# Mutating a minibinder against a GatB/YqeY domain

The target is a GatB/YqeY domain-containing protein from an Anaerolineae bacterium. Its binding site is mostly helical, with a nonpolar patch bordered by lysines and arginines.

Target sequence: MATEQAAQRSLEERLLADTQAAMRSGDVARRDILRMMRAAVHNEEVARRGKLDDAAVVEVLRRELKKREEALLLFQQGKRDDLVAKARNEIEIISSYLPSQLGPEEVERIVREVAQELGATDQRQMGQVMKAVMPRLKGLADGKLVNETVRRVLANKG

Starting binder, 66 residues: SVEERLRELVAELNDLFATDPSEEAMRRIQEKVRRFIDEYGDRVEDQDKFEELQALLWFLEQLLNQ

In silico complex, binder last:
């Protein structure tokens, strides 16, 4: 039931439904951050002239999350406890809509599988490996971690 | 030729990623690749190599945007 319903509802549709629920419940802070998230998605859809799939929505939301994380550091340095508390709550809410990021072990496992499938053993094949891993890791793993992992895996082969 | 230039850019990016490149080196190659795509992207014959270039550019841009 829950798994099938999750597969039938896009992330964008879930954001809309949750925004409407927050309006009904009077949870102003949650409503406001959900509206910001939907606005960011909409702005990207305008820029691309079309609806975003879930991976693209995740990318938009990760950019918004990074902005709040950077702001949190500044608020902590300025000892603005009210702004720190607000930023932490916003970060928590945005994070709840994102898939867990893959850790270094899972990224390495995927990179090694792809390299083996391609027969990639040489740094000159780095682009081929990156092309093949991109659909599996885009939006789910830090791009720097992926790059470093591919480089390390191919360096040990070559 | 367009195909020769494409191969050179992919090789340059592969070499760059094999080291710990400076931000300056990354920005220089980013500009070269963007210009190539803008000027010649519609004329590329080897689509597999072109997709490889685009993947490398995407990862490069992830590093620069951190």
């Amino acid at each position: 039931m829950a798994t099938e319903q999750a597969a039938q509802r896009s992330l964008e549709e879930r954001l809309l439904a949750d925004t409407q629920a927050a309006m009904r419940s009077g949870d102003v802070a949650r409503r406001d951050i959900l509206r910001m998230m939907r606005a960011a998605v909409h702005n990207e859809e305008v820029a691309r002239r079309g609806k975003l799939d879930d991976a693209a929505v995740v990318e938009v939301l990760r950019r918004e999350l990074k902005k709040r994380e950077e702001a949190l550091l500044l608020f902590q340095q300025g000892k603005r406890d009210d702004l720190v508390a607000k930023a932490r709550n916003e970060i928590e809410i945005i994070s709840s809509y994102l898939p867990s990021q893959l850790g270094p072990e899972e990224v390495e496992r995927i990179v090694r599988e792809v390299a083996q499938e391609l027969g990639a053993t040489d740094q000159r094949q780095m682009g081929q490996v990156m092309k093949a891993v991109m659909p599996r890791l885009k939006g789910l793993a830090d791009g720097k971690l992926v790059n470093e992992t591919v480089r390390r895996v191919l360096a040990n082969k070559g | 030729s367009v195909e020769e230039r494409l191969r050179e850019l992919v090789a340059e990016l592969n070499d760059l990623f094999a080291t710990d490149p400076s931000e300056e080196a990354m920005r220089r190659i980013q500009e070269k690749v963007r210009r190539f795509i803008d000027e010649y992207g519609d004329r590329v014959e080897d689509q597999d190599k072109f997709e490889e270039l685009q993947a490398l550019l995407w990862f490069l841009e992830q590093l620069l945007n951190q």

The binder's helix 3 lies across target G127, M130 and M134, while helix 1 meets target R124 and M126. Each trial mutates the parent sequence, meaning the best design so far. However plausible they look, all structures and binding effects here are computed, not measured.

## Trial 1: N14H/Q54K/F59L

Modeled here is N14H/Q54K/F59L, and it appears to enhance binding. In helix 1, H14 keeps the asparagine's hydrogen bonds to the backbone of target R124 and G127. In helix 3, position 54 has no lasting contact before or after. L59 retains target M130 and V146 but trades M134 for G143 and N147. The smaller side chain may let the helix settle closer, though no mutation is isolated. All three enter the parent sequence.

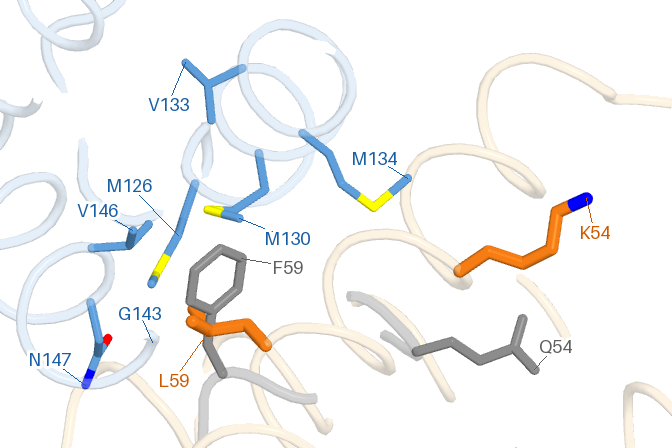
F59L and Q54K with target M130, M134, G143 and V146; old side chains are gray, new ones orange and target residues blue. Throughout, dashed lines are the polar contacts of just the one model drawn; some don't hold up in repeat predictions, and the text doesn't count them.

## Trial 2: L56F

Relative to the parent sequence, L56F makes the predicted interaction neither stronger nor weaker. Both side chains rest against target M126 and G127 from helix 3, suggesting that either can cover this surface. Leucine stays.

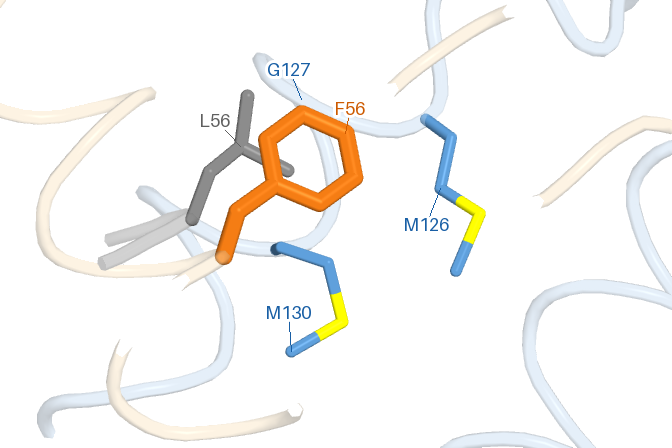
L56F with target M126, G127 and M130.

## Trial 3: Q62L

The computed affinity of the Q62L variant comes out ahead. Late in helix 3, glutamine touches target G143; leucine keeps that contact and adds target E59. Salt bridges also appear from binder R34 to target E44 and from binder E61 to target R48. Glycine leaves a shallow surface, which a nonpolar side chain may cover more cheaply than an amide that must shed water. Q62L is carried forward.

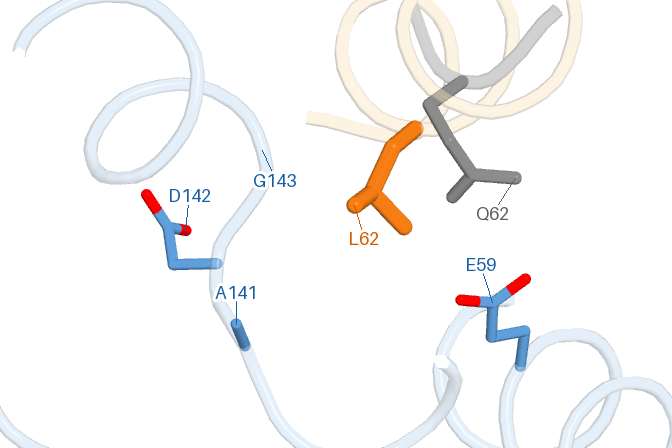
Q62L with target E59, A141 and G143.

## Trial 4: D20G

Introduced into the binder, D20G leaves predicted affinity about the same. This loop aspartate pairs with target R151 in the starting design, but in the parent sequence it has no persistent contact, and neither does glycine. The mutation is not kept.

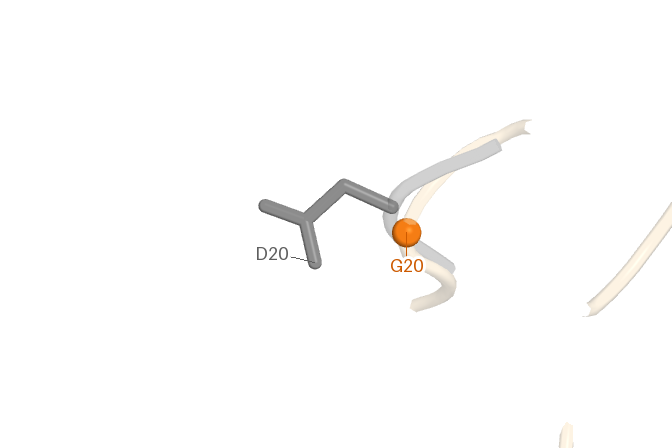
D20G, with no target residue close enough to be drawn.

## Trial 5: R34S/L56V/E61D

The R34S/L56V/E61D variant appears in the model to impair binding severely. S34 in helix 2 loses the salt bridge to target E44, and the shorter D61 loses the one to target R48. V56 touches target M130 instead of M126 and G127. Any of these changes could contribute, and the parent sequence stands.

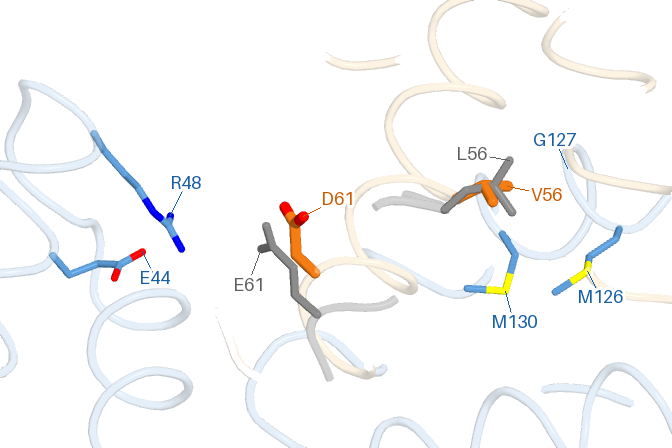
L56V and E61D with target E44, R48, M126, G127 and M130.

## Trial 6: L56G

Compared with the parent sequence, L56G makes the predicted interaction much weaker. Glycine loses the leucine's hold on target M126 and G127 and makes no stable contact of its own. It probably leaves a gap, and its flexibility may also destabilize helix 3. Leucine is retained.

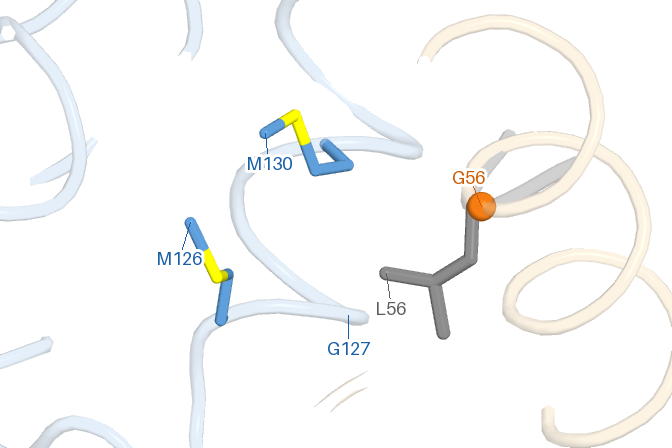
L56G with target M126, G127 and M130.

## Trial 7: D38L/L56I/L62E

In predicted affinity, D38L/L56I/L62E falls far behind. L38 in helix 2 cannot keep the salt bridge to target R49. I56 still touches target M126 and G127 and adds M130, while E62 keeps target G143 but loses E59. Removing a charge pair and placing an acid near an acidic target residue are both plausible costs. None is carried forward.

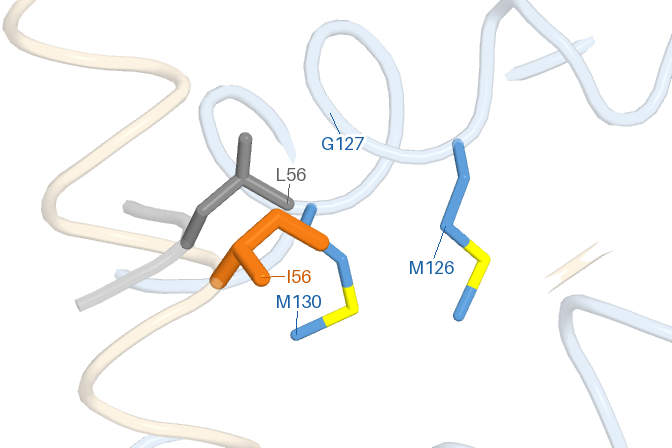
L56I with target M126, G127 and M130.

## Trial 8: E52P/A55I/L56S

With E52P/A55I/L56S, expected affinity is badly compromised. The variant cannot be placed reliably on the target, so its contacts are unknown. The original helix 3 residues cover target M126, G127, Q128, M130 and K131. Proline may distort the helix, isoleucine may crowd the alanine's space, and serine offers little nonpolar surface. The parent sequence is unchanged.

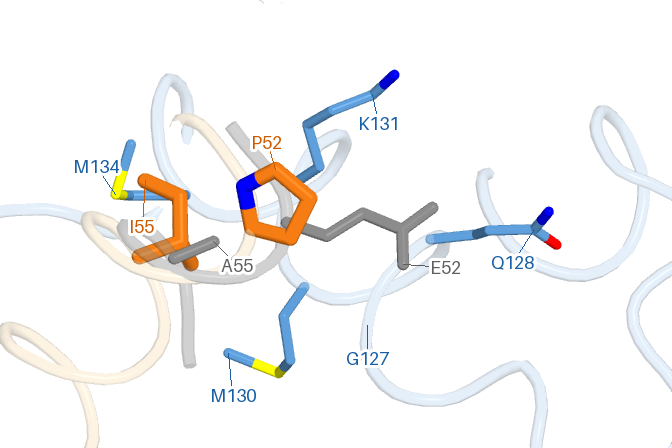
A55I and E52P laid onto the earlier design's pose, with target G127, Q128, M130 and K131.

## Trial 9: E51Q/E52S/E61H

Modeling E51Q/E52S/E61H suggests greatly impaired binding. Q51 still touches target K131, S52 keeps target G127 but loses Q128, and H61 gives up the salt bridge to target R48. Binder R34 and D38 lose their salt bridges too. Removing three acids from helix 3 may suit this basic surface poorly, so all three glutamates stay.

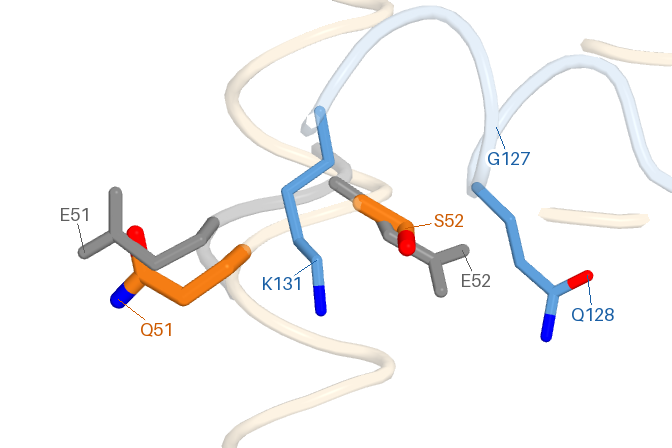
E52S and E51Q with target G127, Q128 and K131.

## Trial 10: L56F

Against a parent sequence that now carries L62, L56F again makes the predicted interaction no stronger or weaker. The ring meets target M126 and G127, as leucine does. Helix 1 gains contacts with target R124, N147 and R151, while binder R34 loses target E44 and binder L62 loses target E59. These shifts may offset each other. Leucine remains.

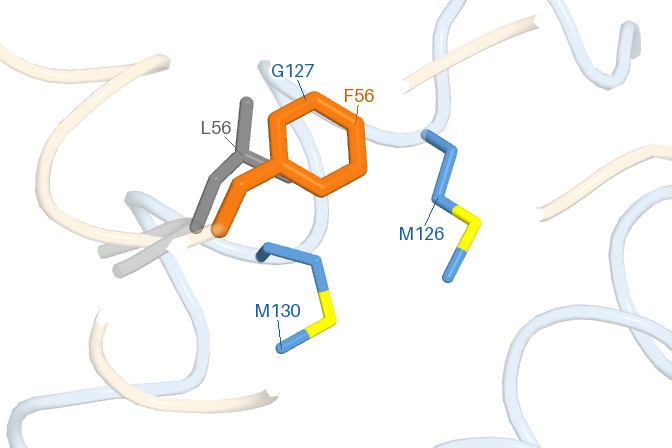
L56F with target M126, G127 and M130.

## Trial 11: F17D/E52L/Q66E

The F17D/E52L/Q66E variant comes out far behind in computed affinity, and no dependable binding arrangement emerges. In the parent sequence, F17 in helix 1 covers target M126, E52 lies against target G127 and Q128, and the terminal Q66 contacts target K66 and K144. Replacing a ring with a charge beside methionine could be costly, but the effects cannot be separated. The variant is dropped.

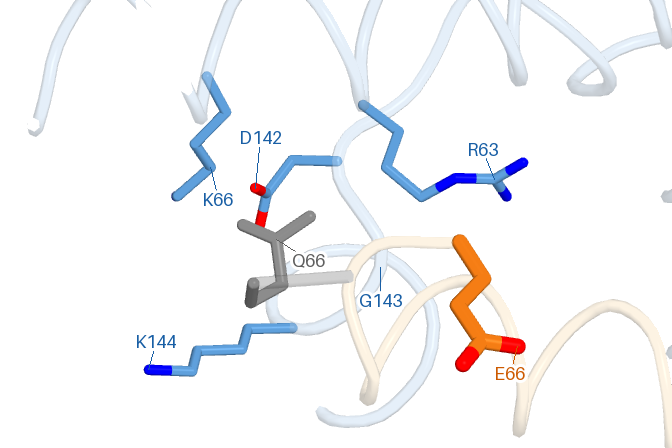
Q66E laid onto the earlier design's pose, with target R63, K66 and K144.

## Trial 12: T19S/D20G/L56F

Introduced together, T19S/D20G/L56F improve predicted affinity. At the end of helix 1, S19 only grazes target R151, as threonine does, and G20 now brushes it too. F56 keeps target M126 and G127, while binder F17 gains target N147 and binder N65 gains target K66. Binder R34 loses its salt bridge and L62 loses target E59.

These shifts resemble trial 10 and do not clearly explain the gain. D20G and L56F are each neutral alone, and T19S is never isolated, so the credit belongs to the combination. It becomes the parent sequence.

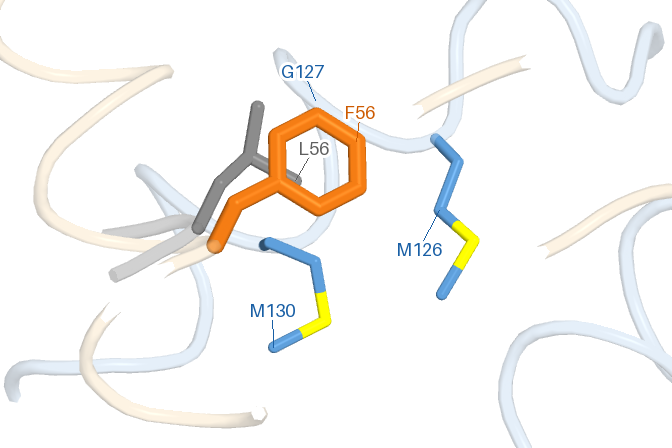
L56F with target M126, G127 and M130.

## Trial 13: D48V/F56Y/Q66D

In the model, D48V/F56Y/Q66D appears to damage binding heavily, leaving the binder's placement uncertain. Valine removes the helix 3 acid that pairs with target K131, and tyrosine adds a hydroxyl to the ring that sits against target M126 and G127. D66 replaces a residue whose backbone bonds to target R63. A lost charge pair or a buried hydroxyl could be responsible. None is kept.

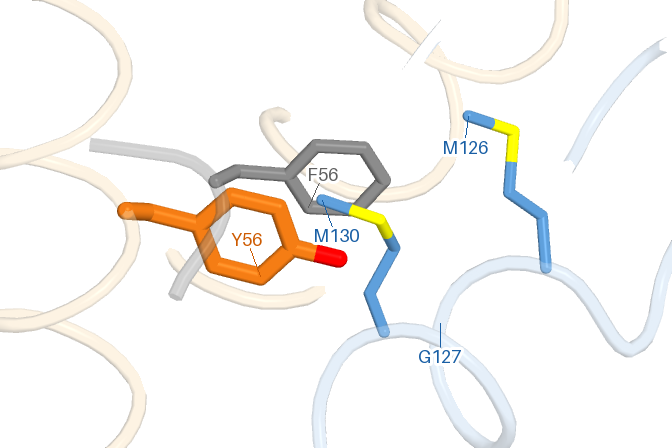
F56Y with target M126, G127 and M130.

## Trial 14: A55E

Relative to the parent sequence, A55E weakens the predicted interaction sharply, and the complex has no trustworthy geometry. Alanine sits in the middle of helix 3 against target M130 and K131. The lysine might seem to invite an acid, but this spot is probably too tight or too buried for glutamate. Alanine stays.

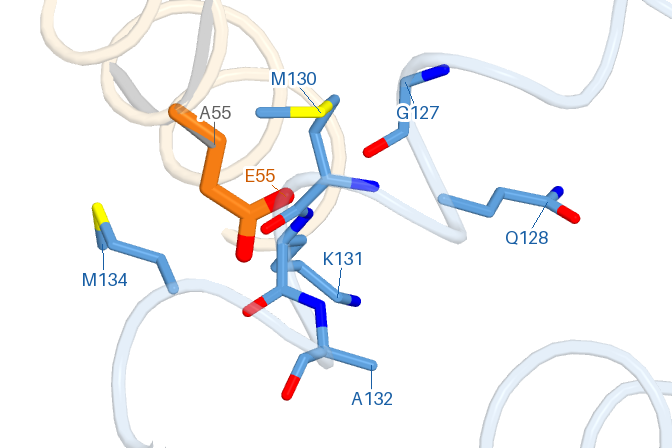
A55E laid onto the earlier design's pose, with target M130, K131 and M134.

## Trial 15: L62Q

The computed affinity of the L62Q variant comes out behind. Both side chains touch target G143, but with glutamine, binder W58 loses target L137 and binder L59 loses target G143 and V146. This reversal agrees with trial 3 and suggests that leucine supports the surrounding nonpolar packing. L62 is retained.

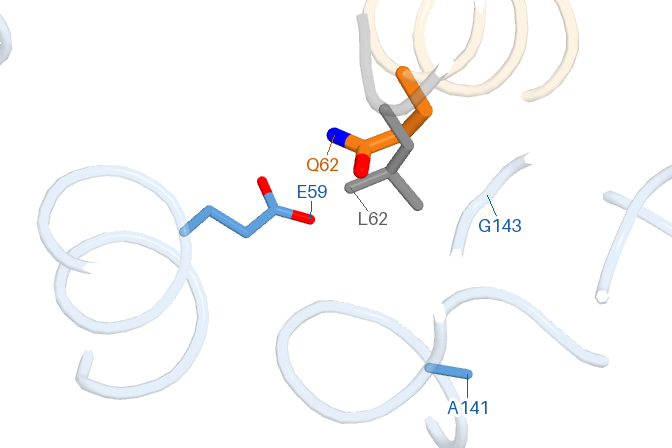
L62Q with target E59, A141 and G143.

## Trial 16: F17W/K54P/N65S

Introducing F17W/K54P/N65S greatly compromises predicted affinity. W17 keeps target M126 and N147, adding a hydrogen bond to N147 and more contact with R151. P54, like the lysine, only skims target M134, and S65 loosens the contact with target K66. Binder D38, E52 and L59 also lose contacts. Proline disrupting helix 3 is a plausible cause, though it is not tested alone. The parent sequence stands.

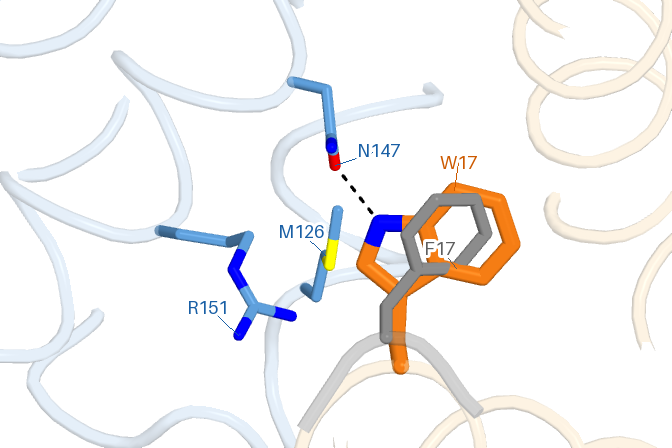
F17W with target M126, N147 and R151.

## Trial 17: D38E/A55E/L62K

Modeled next is D38E/A55E/L62K, which appears to impair binding severely and yields no reliable complex. The original residues meet target R49, M130 and K131, and G143, respectively. A55E alone causes a large predicted loss, so this trial says little about the longer acid at 38 or the charge at 62. The variant is discarded.

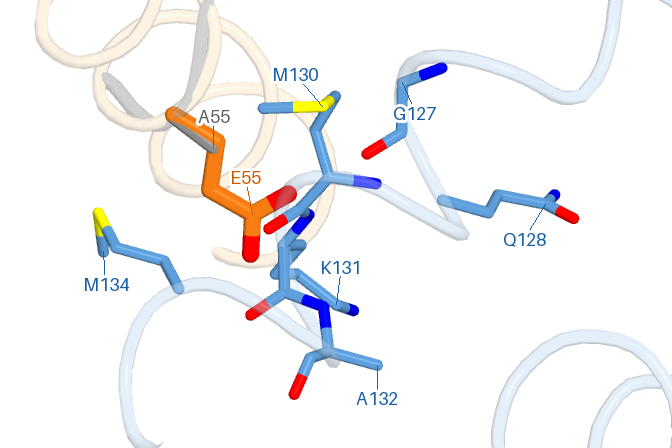
A55E laid onto the earlier design's pose, with target M130, K131 and M134.

## Trial 18: D42T/D48N/F56R

Against the parent sequence, D42T/D48N/F56R makes the expected interaction far weaker, with no well-defined placement. D42 in helix 2 has only slight contact with target R49 to lose. Asparagine removes the charge pairing with target K131, and arginine replaces the ring on target M126 and G127. Extra positive charge probably suits this lysine- and arginine-rimmed patch poorly. Nothing is carried forward.

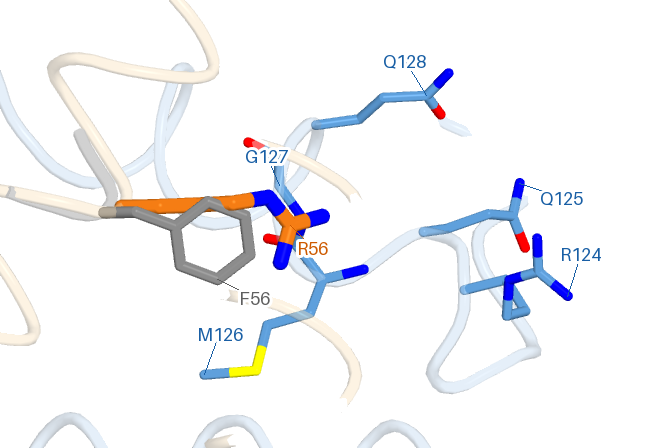
F56R laid onto the earlier design's pose, with target R124, M126 and G127.

## Trial 19: F17S/E51D/F56W

For F17S/E51D/F56W, predicted affinity comes out behind. S17 adds a hydrogen bond to target R151 but loses M126 and N147. D51 still touches target K131, and W56 still covers target M126 and G127, while binder H14 and E52 lose contacts. The new hydrogen bond may not repay the lost aromatic surface, or tryptophan may crowd its neighbors. The parent sequence is kept.

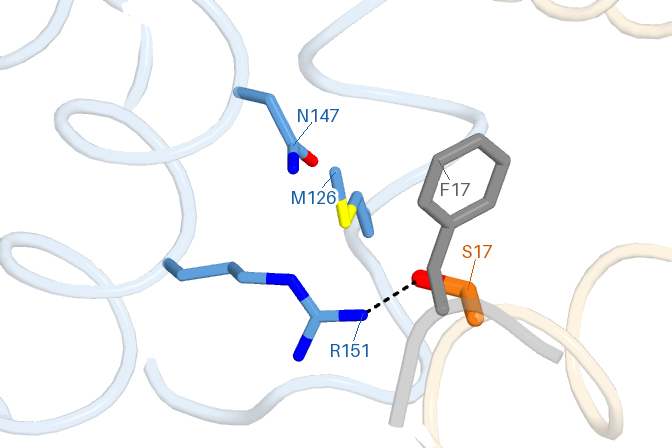
F17S with target M126, N147 and R151.

## The final design

The best design comes from trial 12 and carries N14H/T19S/D20G/Q54K/L56F/F59L/Q62L. It is predicted to bind far better than the starting binder, with a confidently modeled interface.

Final sequence: SVEERLRELVAELHDLFASGPSEEAMRRIQEKVRRFIDEYGDRVEDQDKFEELKAFLWLLELLLNQ

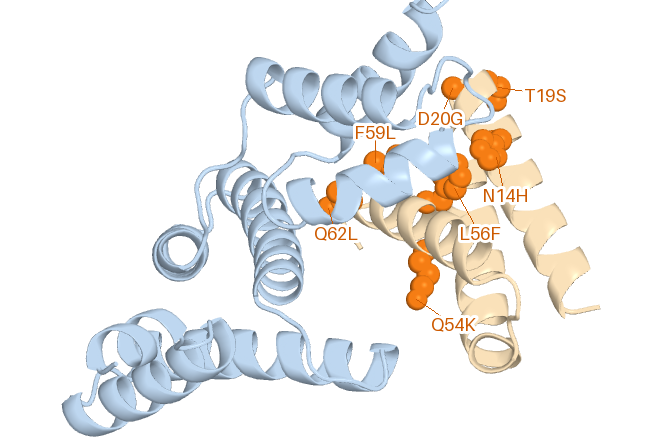
The final complex, with the target pale blue, the binder pale orange and side chains that differ from the start as orange spheres.

## What this target wants from a binder

The predictions favor a nonpolar face on helix 3. Single mutations give the clearest evidence: alanine over glutamate at 55 against target M130 and K131, leucine or phenylalanine at 56 over target M126 and G127, and leucine over glutamine at 62 beside target G143. Binder W58, L59 and L63 extend that face across target M134, L137, V146 and N147, though their individual contributions are untested.

The support for the surrounding positions comes from modeled contacts and combined mutations. In helix 1, H14 hydrogen-bonds to the backbone of target R124 and G127, and the aromatic F17 covers target M126. Acids appear to suit the basic rim, with binder D38 facing target R49 and binder D48, E51 and E52 around target K131.

The predictions argue most directly against glutamate at 55, glycine at 56 and glutamine at 62. More tentatively, they disfavor other charged or small polar residues in the nonpolar core, removal of the rim acids, and proline within helix 3.